The starting design was a 63-residue minibinder modelled against a molybdenum cofactor synthesis domain-containing protein from Actinomycetes, with its single strand lodged between target strands. Every structure and binding change below was computed, and none was checked by measurement.

Target: MIVASNRAAAGVYSDESGPLLAEGLRALGFEVGEPVVVPDGEPVGEALRGAVADGVDVVFTSGGTGINPTDRTPDVTAAVLDYQVPGIAEALRAYAVPRIPTAMLSRGLAGVAGRTLIVNLPGSRGGAKDGLAVLGPILGHAVDQLRGGDHPRSDPGGHA

Starting binder: EEEEEEEDRRRFREFLRRQSGEDEEEDVNAAIYEQMFRVWRANGGRPISYRFVFRVRRVRRRQ

Predicted structure:
């Protein structure tokens, strides 16, 4: 067996970030499959659009949220989103900054495309852990809201 | 074609070794490793920055 110790692969498996995310989300009533592995840039956008088309409830991305020119995940994410949910991104940074001041450099976004909530996470083990801590309390509600907002209300009388 | 792929796999293992500076015989999920190889090969065998996309579904109960 091989642990790919390069930063991209090691960040997901050597620190158990993927299993940690899956275990935490499972405890909250979600299922998480194996991640889709793609190169930086437009392939991330394509993966996001595929997930939205498949009707998944939530997408987390890992990596590419810094200020390096090759950190394009937020840019391709913005092109996919119908609208942003800035409070999520703000909460993630606010949670991390006291421990890790360089979290201020994160350009990660969160938002909605179709009925799917998309959230950018830093590529580190800490990013997955922070994501669970911040989003765990509200993830079920967010998914419920997206489903209710897309389904006709029982009282559509006031709808124009 | 088979021989070319085997050579590419050897080069990929060397790429991973150079990135880590150690033997790459650690435990890695085989499906993830294969995805990384295919992505690396499609990029012409050049250095690459990987991104991971986790797809999450709410488990629905019928009651």
């Amino acid at each position: 067996m091989i642990v790919a110790s390069n930063r991209a692969a090691a960040g997901v498996y050597s620190d158990e970030s993927g299993p940690l995310l899956a275990e935490g989300l499972r405890a909250l009533g979600f299922e998480v499959g194996e991640p889709v592995v793609v190169p930086d840039g437009e392939p991330v956008g394509e993966a996001l659009r595929g997930a939205v088309a498949d009707g998944v409830d939530v997408v987390f991305t890992s990596g590419g949220t810094g200020i390096n020119p090759t950190d394009r995940t937020p840019d391709v994410t913005a092109a996919v989103l119908d609208y942003q949910v800035p409070g999520i991104a703000e909460a993630l940074r606010a949670y991390a900054v006291p421990r890790i001041p360089t979290a201020m450099l994160s350009r990660g976004l969160a938002g909605v495309a179709g009925r799917t909530l998309i959230v950018n996470l830093p590529g580190s083990r800490g990013g997955a852990k922070d994501g669970l801590a911040v989003l765990g309390p509200i993830l079920g509600h967010a998914v419920d809201q997206l489903r209710g907002g897309d389904h006709p209300r029982s009282d559509p009388g006031g709808h124009a | 074609e088979e021989e070319e792929e085997e050579e590419d796999r050897r080069r990929f293992r060397e790429f991973l070794r150079r990135q880590s500076g150690e033997d790459e015989e650690e435990d890695v999920n085989a499906a993830i490793y294969e995805q990384m190889f295919r992505v690396w090969r499609a990029n012409g065998g050049r250095p690459i920055s990987y991104r991971f996309v986790f797809r999450v579904r709410r488990v629905r109960r019928r009651q």

Along the binder's strand, Phe52, Phe54 and Val56 met largely hydrophobic surface, while Arg51, Arg55 and Arg58 paired with target aspartates. The third helix rested against target Tyr13, Pro35, Val37 and Pro39. Each variant carried mutations to the template, the best binder up to that point.

## Variant 1

Alanine in place of Ser20, aspartate in place of Glu26, lysine in place of Met36 and leucine in place of Arg51: a far worse predicted binder. Arg51 had formed salt bridges with target Asp40 and Asp71, and Met36 had touched target Ala9. The variant could not be placed reliably, leaving the cause unclear.

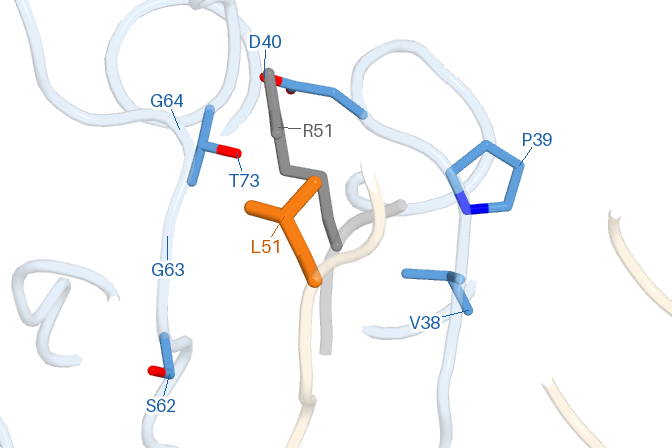
Leucine (orange) in place of Arg51 (gray), near target Asp40 and Gly63 (blue). Dashes in these pictures mark polar contacts in a single prediction; some don't hold up in repeat predictions, and the text doesn't count them.

## Variant 2

With methionine in place of Glu1, isoleucine in place of Val28, proline in place of Asn29 and tryptophan in place of Phe54, predicted binding came out stronger, making this the template. Pro29 gained contact with target Tyr13, and Trp54 set a larger ring against the same target patch, including Leu21, Val32 and Phe60. Either may have helped.

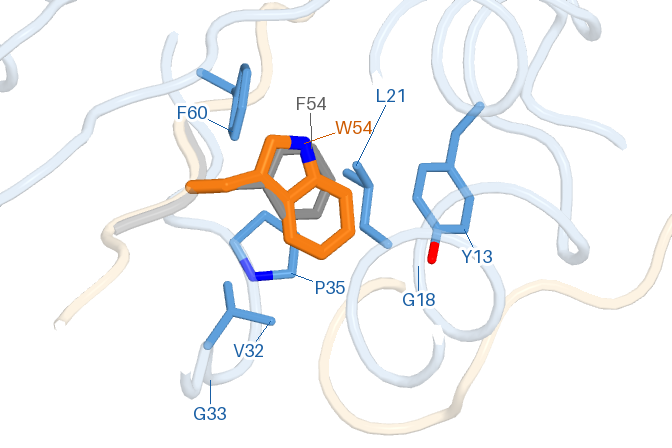
Tryptophan in place of Phe54, near target Leu21, Val32 and Phe60.

## Variant 3

In simulations, the variant with isoleucine in place of Arg51, tyrosine in place of Trp54 and arginine in place of Val59 was predicted to bind about as favorably as the template, which was retained. Ile51 lost the salt bridges but still lay against target Asp40, Val44 and Gly63, suggesting the charge was dispensable. Tyr54 preserved the tryptophan's contacts.

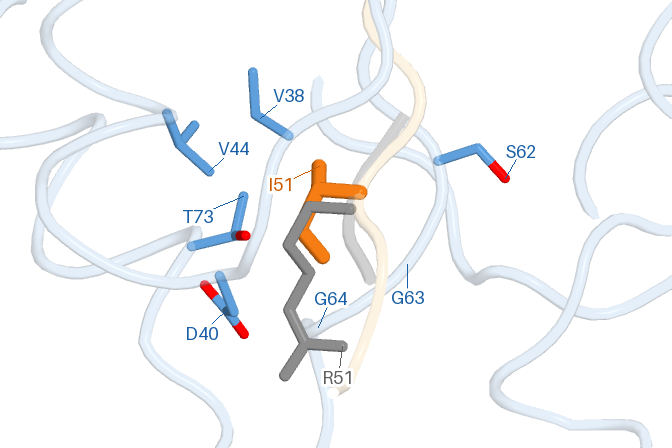
Isoleucine in place of Arg51, near target Asp40 and Val44.

## Variant 4

Alanine in place of Glu25, serine in place of Asp27, valine in place of Ile32 and isoleucine in place of Arg51: essentially no predicted change, so the template stayed. The smaller Val32 still reached target Tyr13 and Pro35, and Ile51 behaved as before.

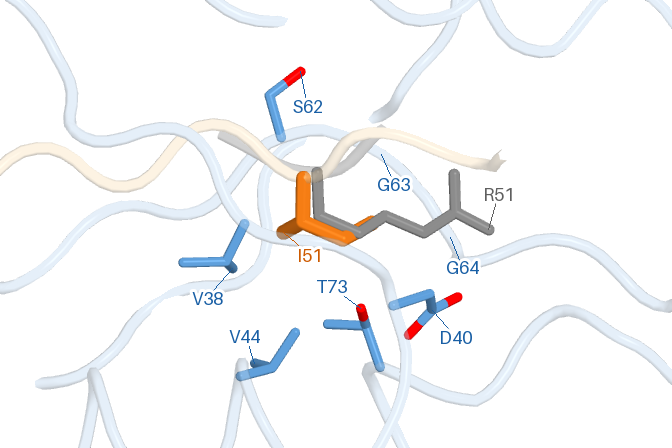
Isoleucine in place of Arg51, near target Val38 and Gly63.

## Variant 5

With leucine in place of Glu26, lysine in place of Asp27, phenylalanine in place of Tyr50 and methionine in place of Phe52, computed binding was weaker than the template's. Phe50 stayed on target Val37, but Met52 lost target Val12 and Tyr13. A flexible chain may have covered that surface less well than a ring.

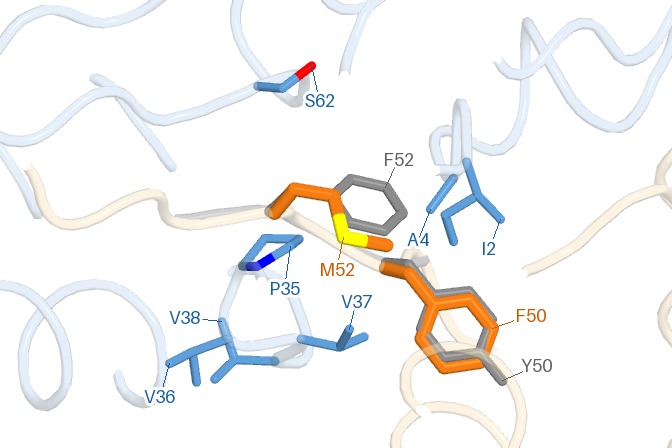
Methionine in place of Phe52 and phenylalanine in place of Tyr50, near target Pro35 and Val37.

## Variant 6

Modelled with glutamine in place of Glu25, phenylalanine in place of Pro29, glycine in place of Ile32 and phenylalanine in place of Arg60, the design was expected to bind far less favorably than the template. The binder shifted, and its positions 29 and 32 both let go of target Tyr13. Glycine offers no side chain for packing and may also have loosened the helix.

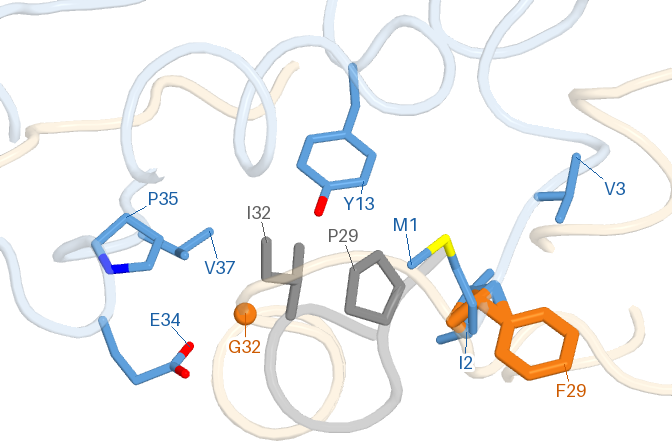
Phenylalanine in place of Pro29 and glycine in place of Ile32, near target Tyr13 and Pro35.

## Variant 7

Aspartate in place of Glu26, glycine in place of Asp27, arginine in place of Tyr33 and proline in place of Arg55: about the same predicted binding, and no new template. Pro55 exchanged a salt bridge to target Asp54 for contact with target Gly33, perhaps an even trade. The other mutated positions had contributed little contact.

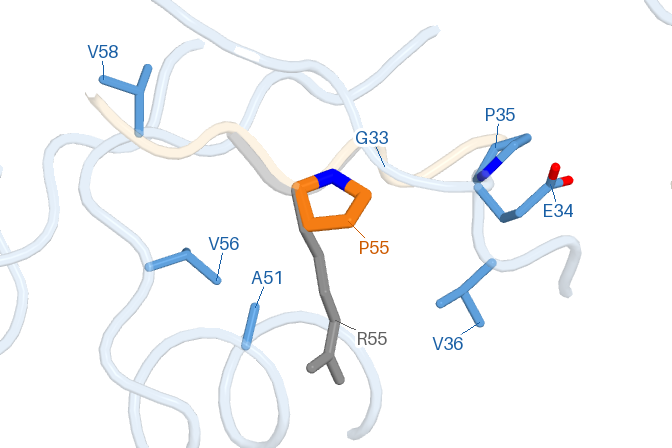
Proline in place of Arg55, near target Gly33 and Ala51.

## Variant 8

With alanine in place of Glu26, arginine in place of Ala31, tryptophan in place of Met36 and glutamine in place of Phe52, predicted binding fell far below the template's. No dependable complex emerged. Polar glutamine probably suited target Val12, Tyr13, Pro35 and Val37 poorly, though the bulkier helix residues could also have interfered.

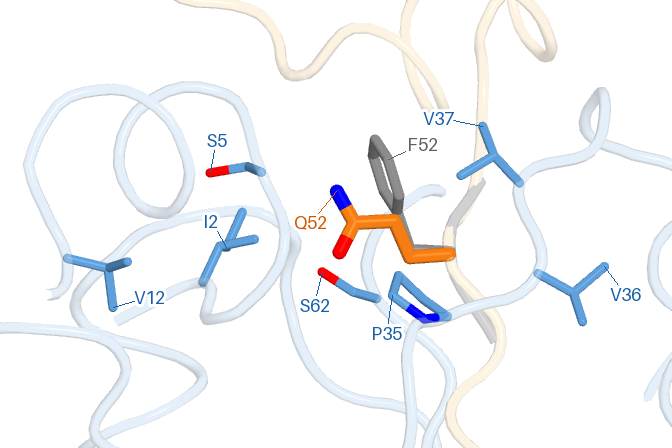
Glutamine in place of Phe52, near target Val12, Pro35 and Val37.

## Variant 9

In simulations, the variant with phenylalanine in place of Ile48, methionine in place of Phe52, asparagine in place of Arg55 and leucine in place of Val59 was predicted to bind less favorably than the template. Met52 again missed target Val12, and Asn55 lost the bridge to target Asp54. Variant 7 had tolerated losing that bridge, which pointed toward the missing ring.

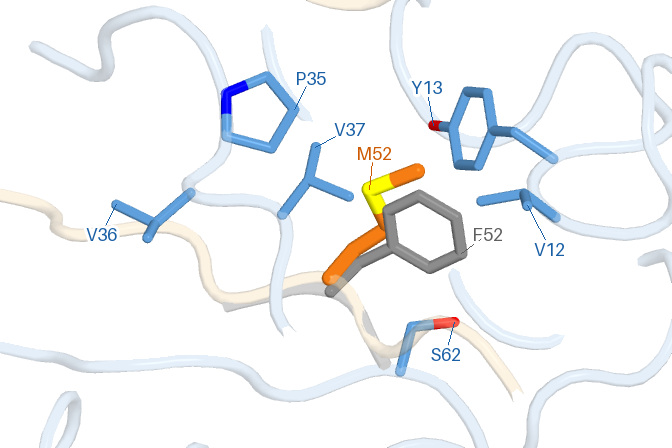
Methionine in place of Phe52, near target Val12 and Tyr13.

## Variant 10

Histidine in place of Gln35, alanine in place of Arg51 and threonine in place of Val56: a far worse binder than the template, by prediction. His35 lost hydrogen bonds to the backbone of target Pro35 and Val37, and Ala51 kept only its backbone pairing. Thr56 brought a hydroxyl into a hydrophobic site and lost packing against target Leu25 and Val58. Each could have contributed.

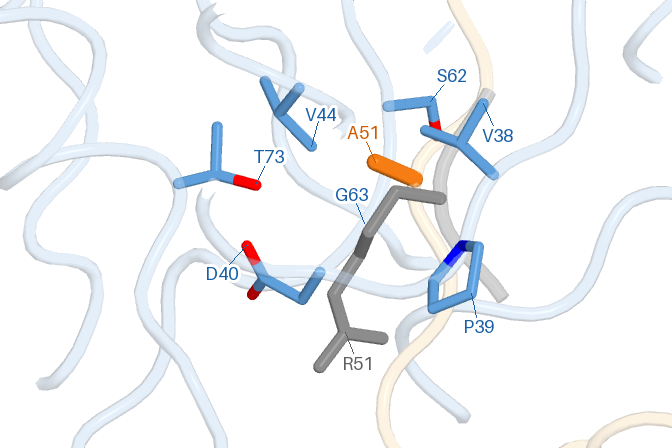
Alanine in place of Arg51, near target Val38 and Asp40.

## Variant 11

With methionine in place of Ile32, arginine in place of Met36 and glycine in place of Phe52, computed binding was far weaker than the template's. The binder's placement was uncertain. Removing the ring plausibly left a hydrophobic gap and slackened the strand, although Met36 had also changed, as in variants 1 and 8.

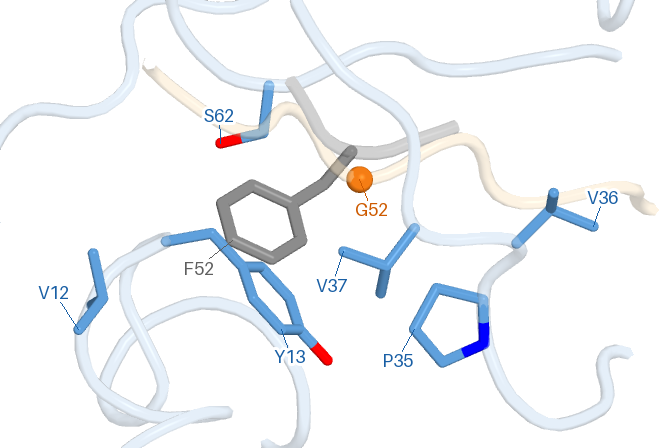
Glycine in place of Phe52, near target Tyr13, Pro35 and Val37.

## Variant 12

Modelled with valine in place of Ile28, alanine in place of Pro29, lysine in place of Val56 and lysine in place of Arg60, the design was expected to bind far less favorably than the template. It found no trustworthy orientation. Val56 had nestled among target Leu25, Phe30, Val32, Val58 and Phe60, where burying a charge would probably be costly.

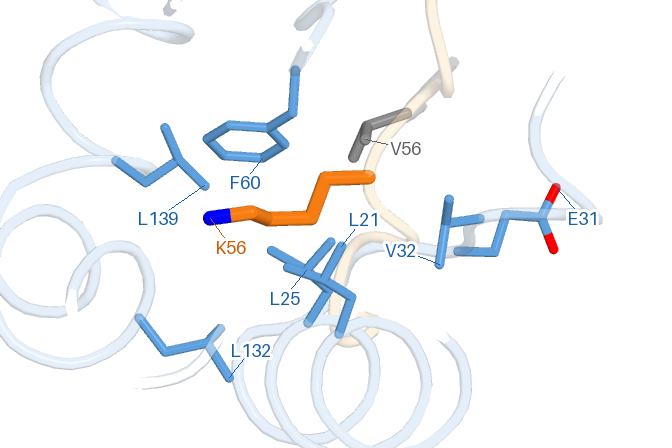
Lysine in place of Val56, overlaid on the template's pose near target Leu25, Val32 and Phe60.

## Variant 13

Arginine in place of Glu14, valine in place of Ile48, phenylalanine in place of Tyr50 and arginine in place of Val59: a better predicted binder, adopted as the template. Val48 and Phe50 kept their contacts with target Pro39 and Val37, respectively. Arg59 added a possibly helpful salt bridge to target Glu31, though it had formed none in variant 3.

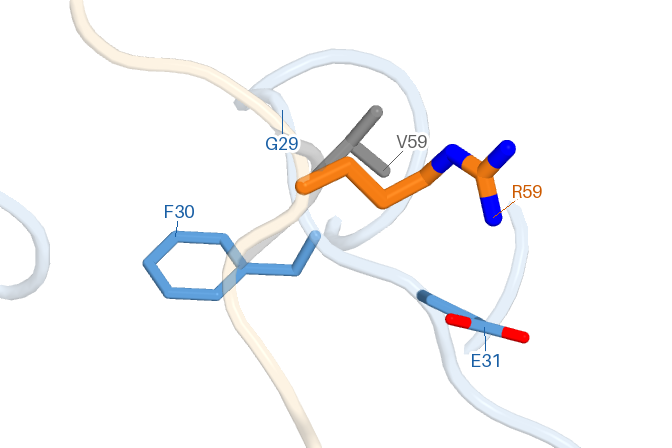
Arginine in place of Val59, near target Gly29, Phe30 and Glu31.

## Variant 14

With tryptophan in place of Ala31, methionine in place of Ile32, alanine in place of Arg58 and tyrosine in place of Arg60, predicted binding came out far weaker than the template's. Ala58 gave up the salt bridge to target Asp144 and contacts with target Gly140 and Val143, a likely cost. Met32 also lost target Glu34 and Pro35, which the binder's Trp31 picked up.

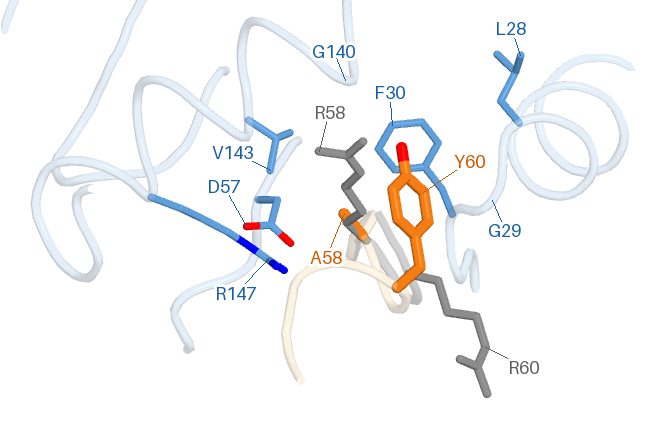
Alanine in place of Arg58 and tyrosine in place of Arg60, near target Phe30, Val143 and Arg147.

## Variant 15

In simulations, the variant with isoleucine in place of Ser20, isoleucine in place of Arg51 and leucine in place of Arg55 was predicted to bind more favorably and became the template. Ile20 pressed against target Asn6, Arg7 and Ala10, a surface serine had only grazed. Leu55 lost the salt bridge but made nonpolar contact with target Val56 and Val59. These two seemed the likelier contributors, since earlier Ile51 variants had changed little.

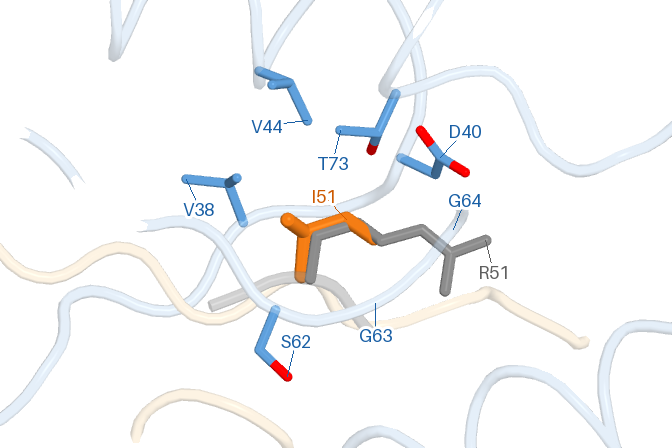
Isoleucine in place of Arg51, near target Asp40, Val44 and Gly63.

## Variant 16

Histidine in place of Phe15, arginine in place of Glu24 and phenylalanine in place of Ile51: a far worse predicted binder than the template. Arg24 lost a hydrogen bond to target Ser14 and brought its positive charge near target Arg125. Phe51 touched more surface, but the binder's Ser49 lost its backbone bond to target Asp40. Repulsion, crowding or both may have been responsible.

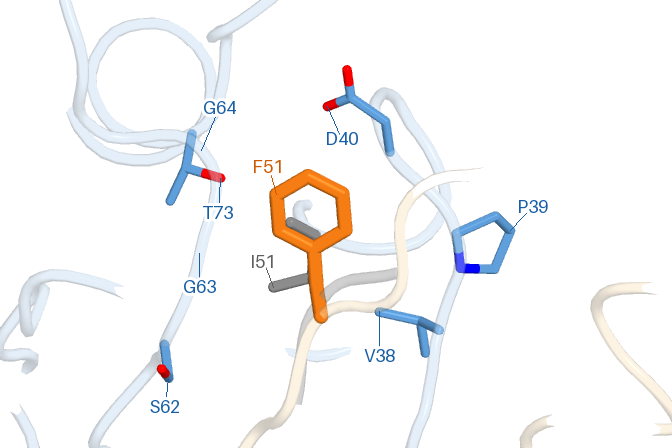
Phenylalanine in place of Ile51, near target Pro39, Asp40 and Gly64.

## What the predictions favored

The best design was variant 15, which also carried the mutations of variants 2 and 13 and was predicted to bind far better than the start.

Final binder: MEEEEEEDRRRFRRFLRRQIGEDEEEDIPAAIYEQMFRVWRANGGRPVSFIFVWLVRRRRRRQ

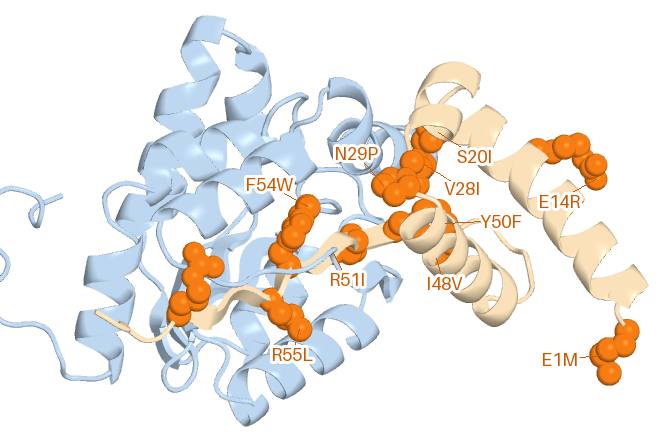
The final complex, with the target pale blue, the binder pale orange and side chains that differ from the start as orange spheres.

The predictions favored a binder strand paired with the target's backbone and anchored by phenylalanine at 52, an aromatic ring at 54, nonpolar valine at 56 and arginine at 58. Binder position 51 accepted arginine or isoleucine, and 55 needed no charge. Around that core, the favored binder had Ile20 against a target helix, Pro29 and a branched residue at 32 against target Tyr13, hydrogen bonds from Glu24 and Gln35, and Arg59 beside target Glu31.

The predictions argued against removing the binder's ring at 52, or placing polar or charged residues at 56, alanine at 58, glycine at 32 or a positive charge at 24. Leucine, alanine or phenylalanine at 51, and replacements for Met36, appeared only in variants predicted to be far worse. Because mutations always came in groups, each of these preferences remains an inference.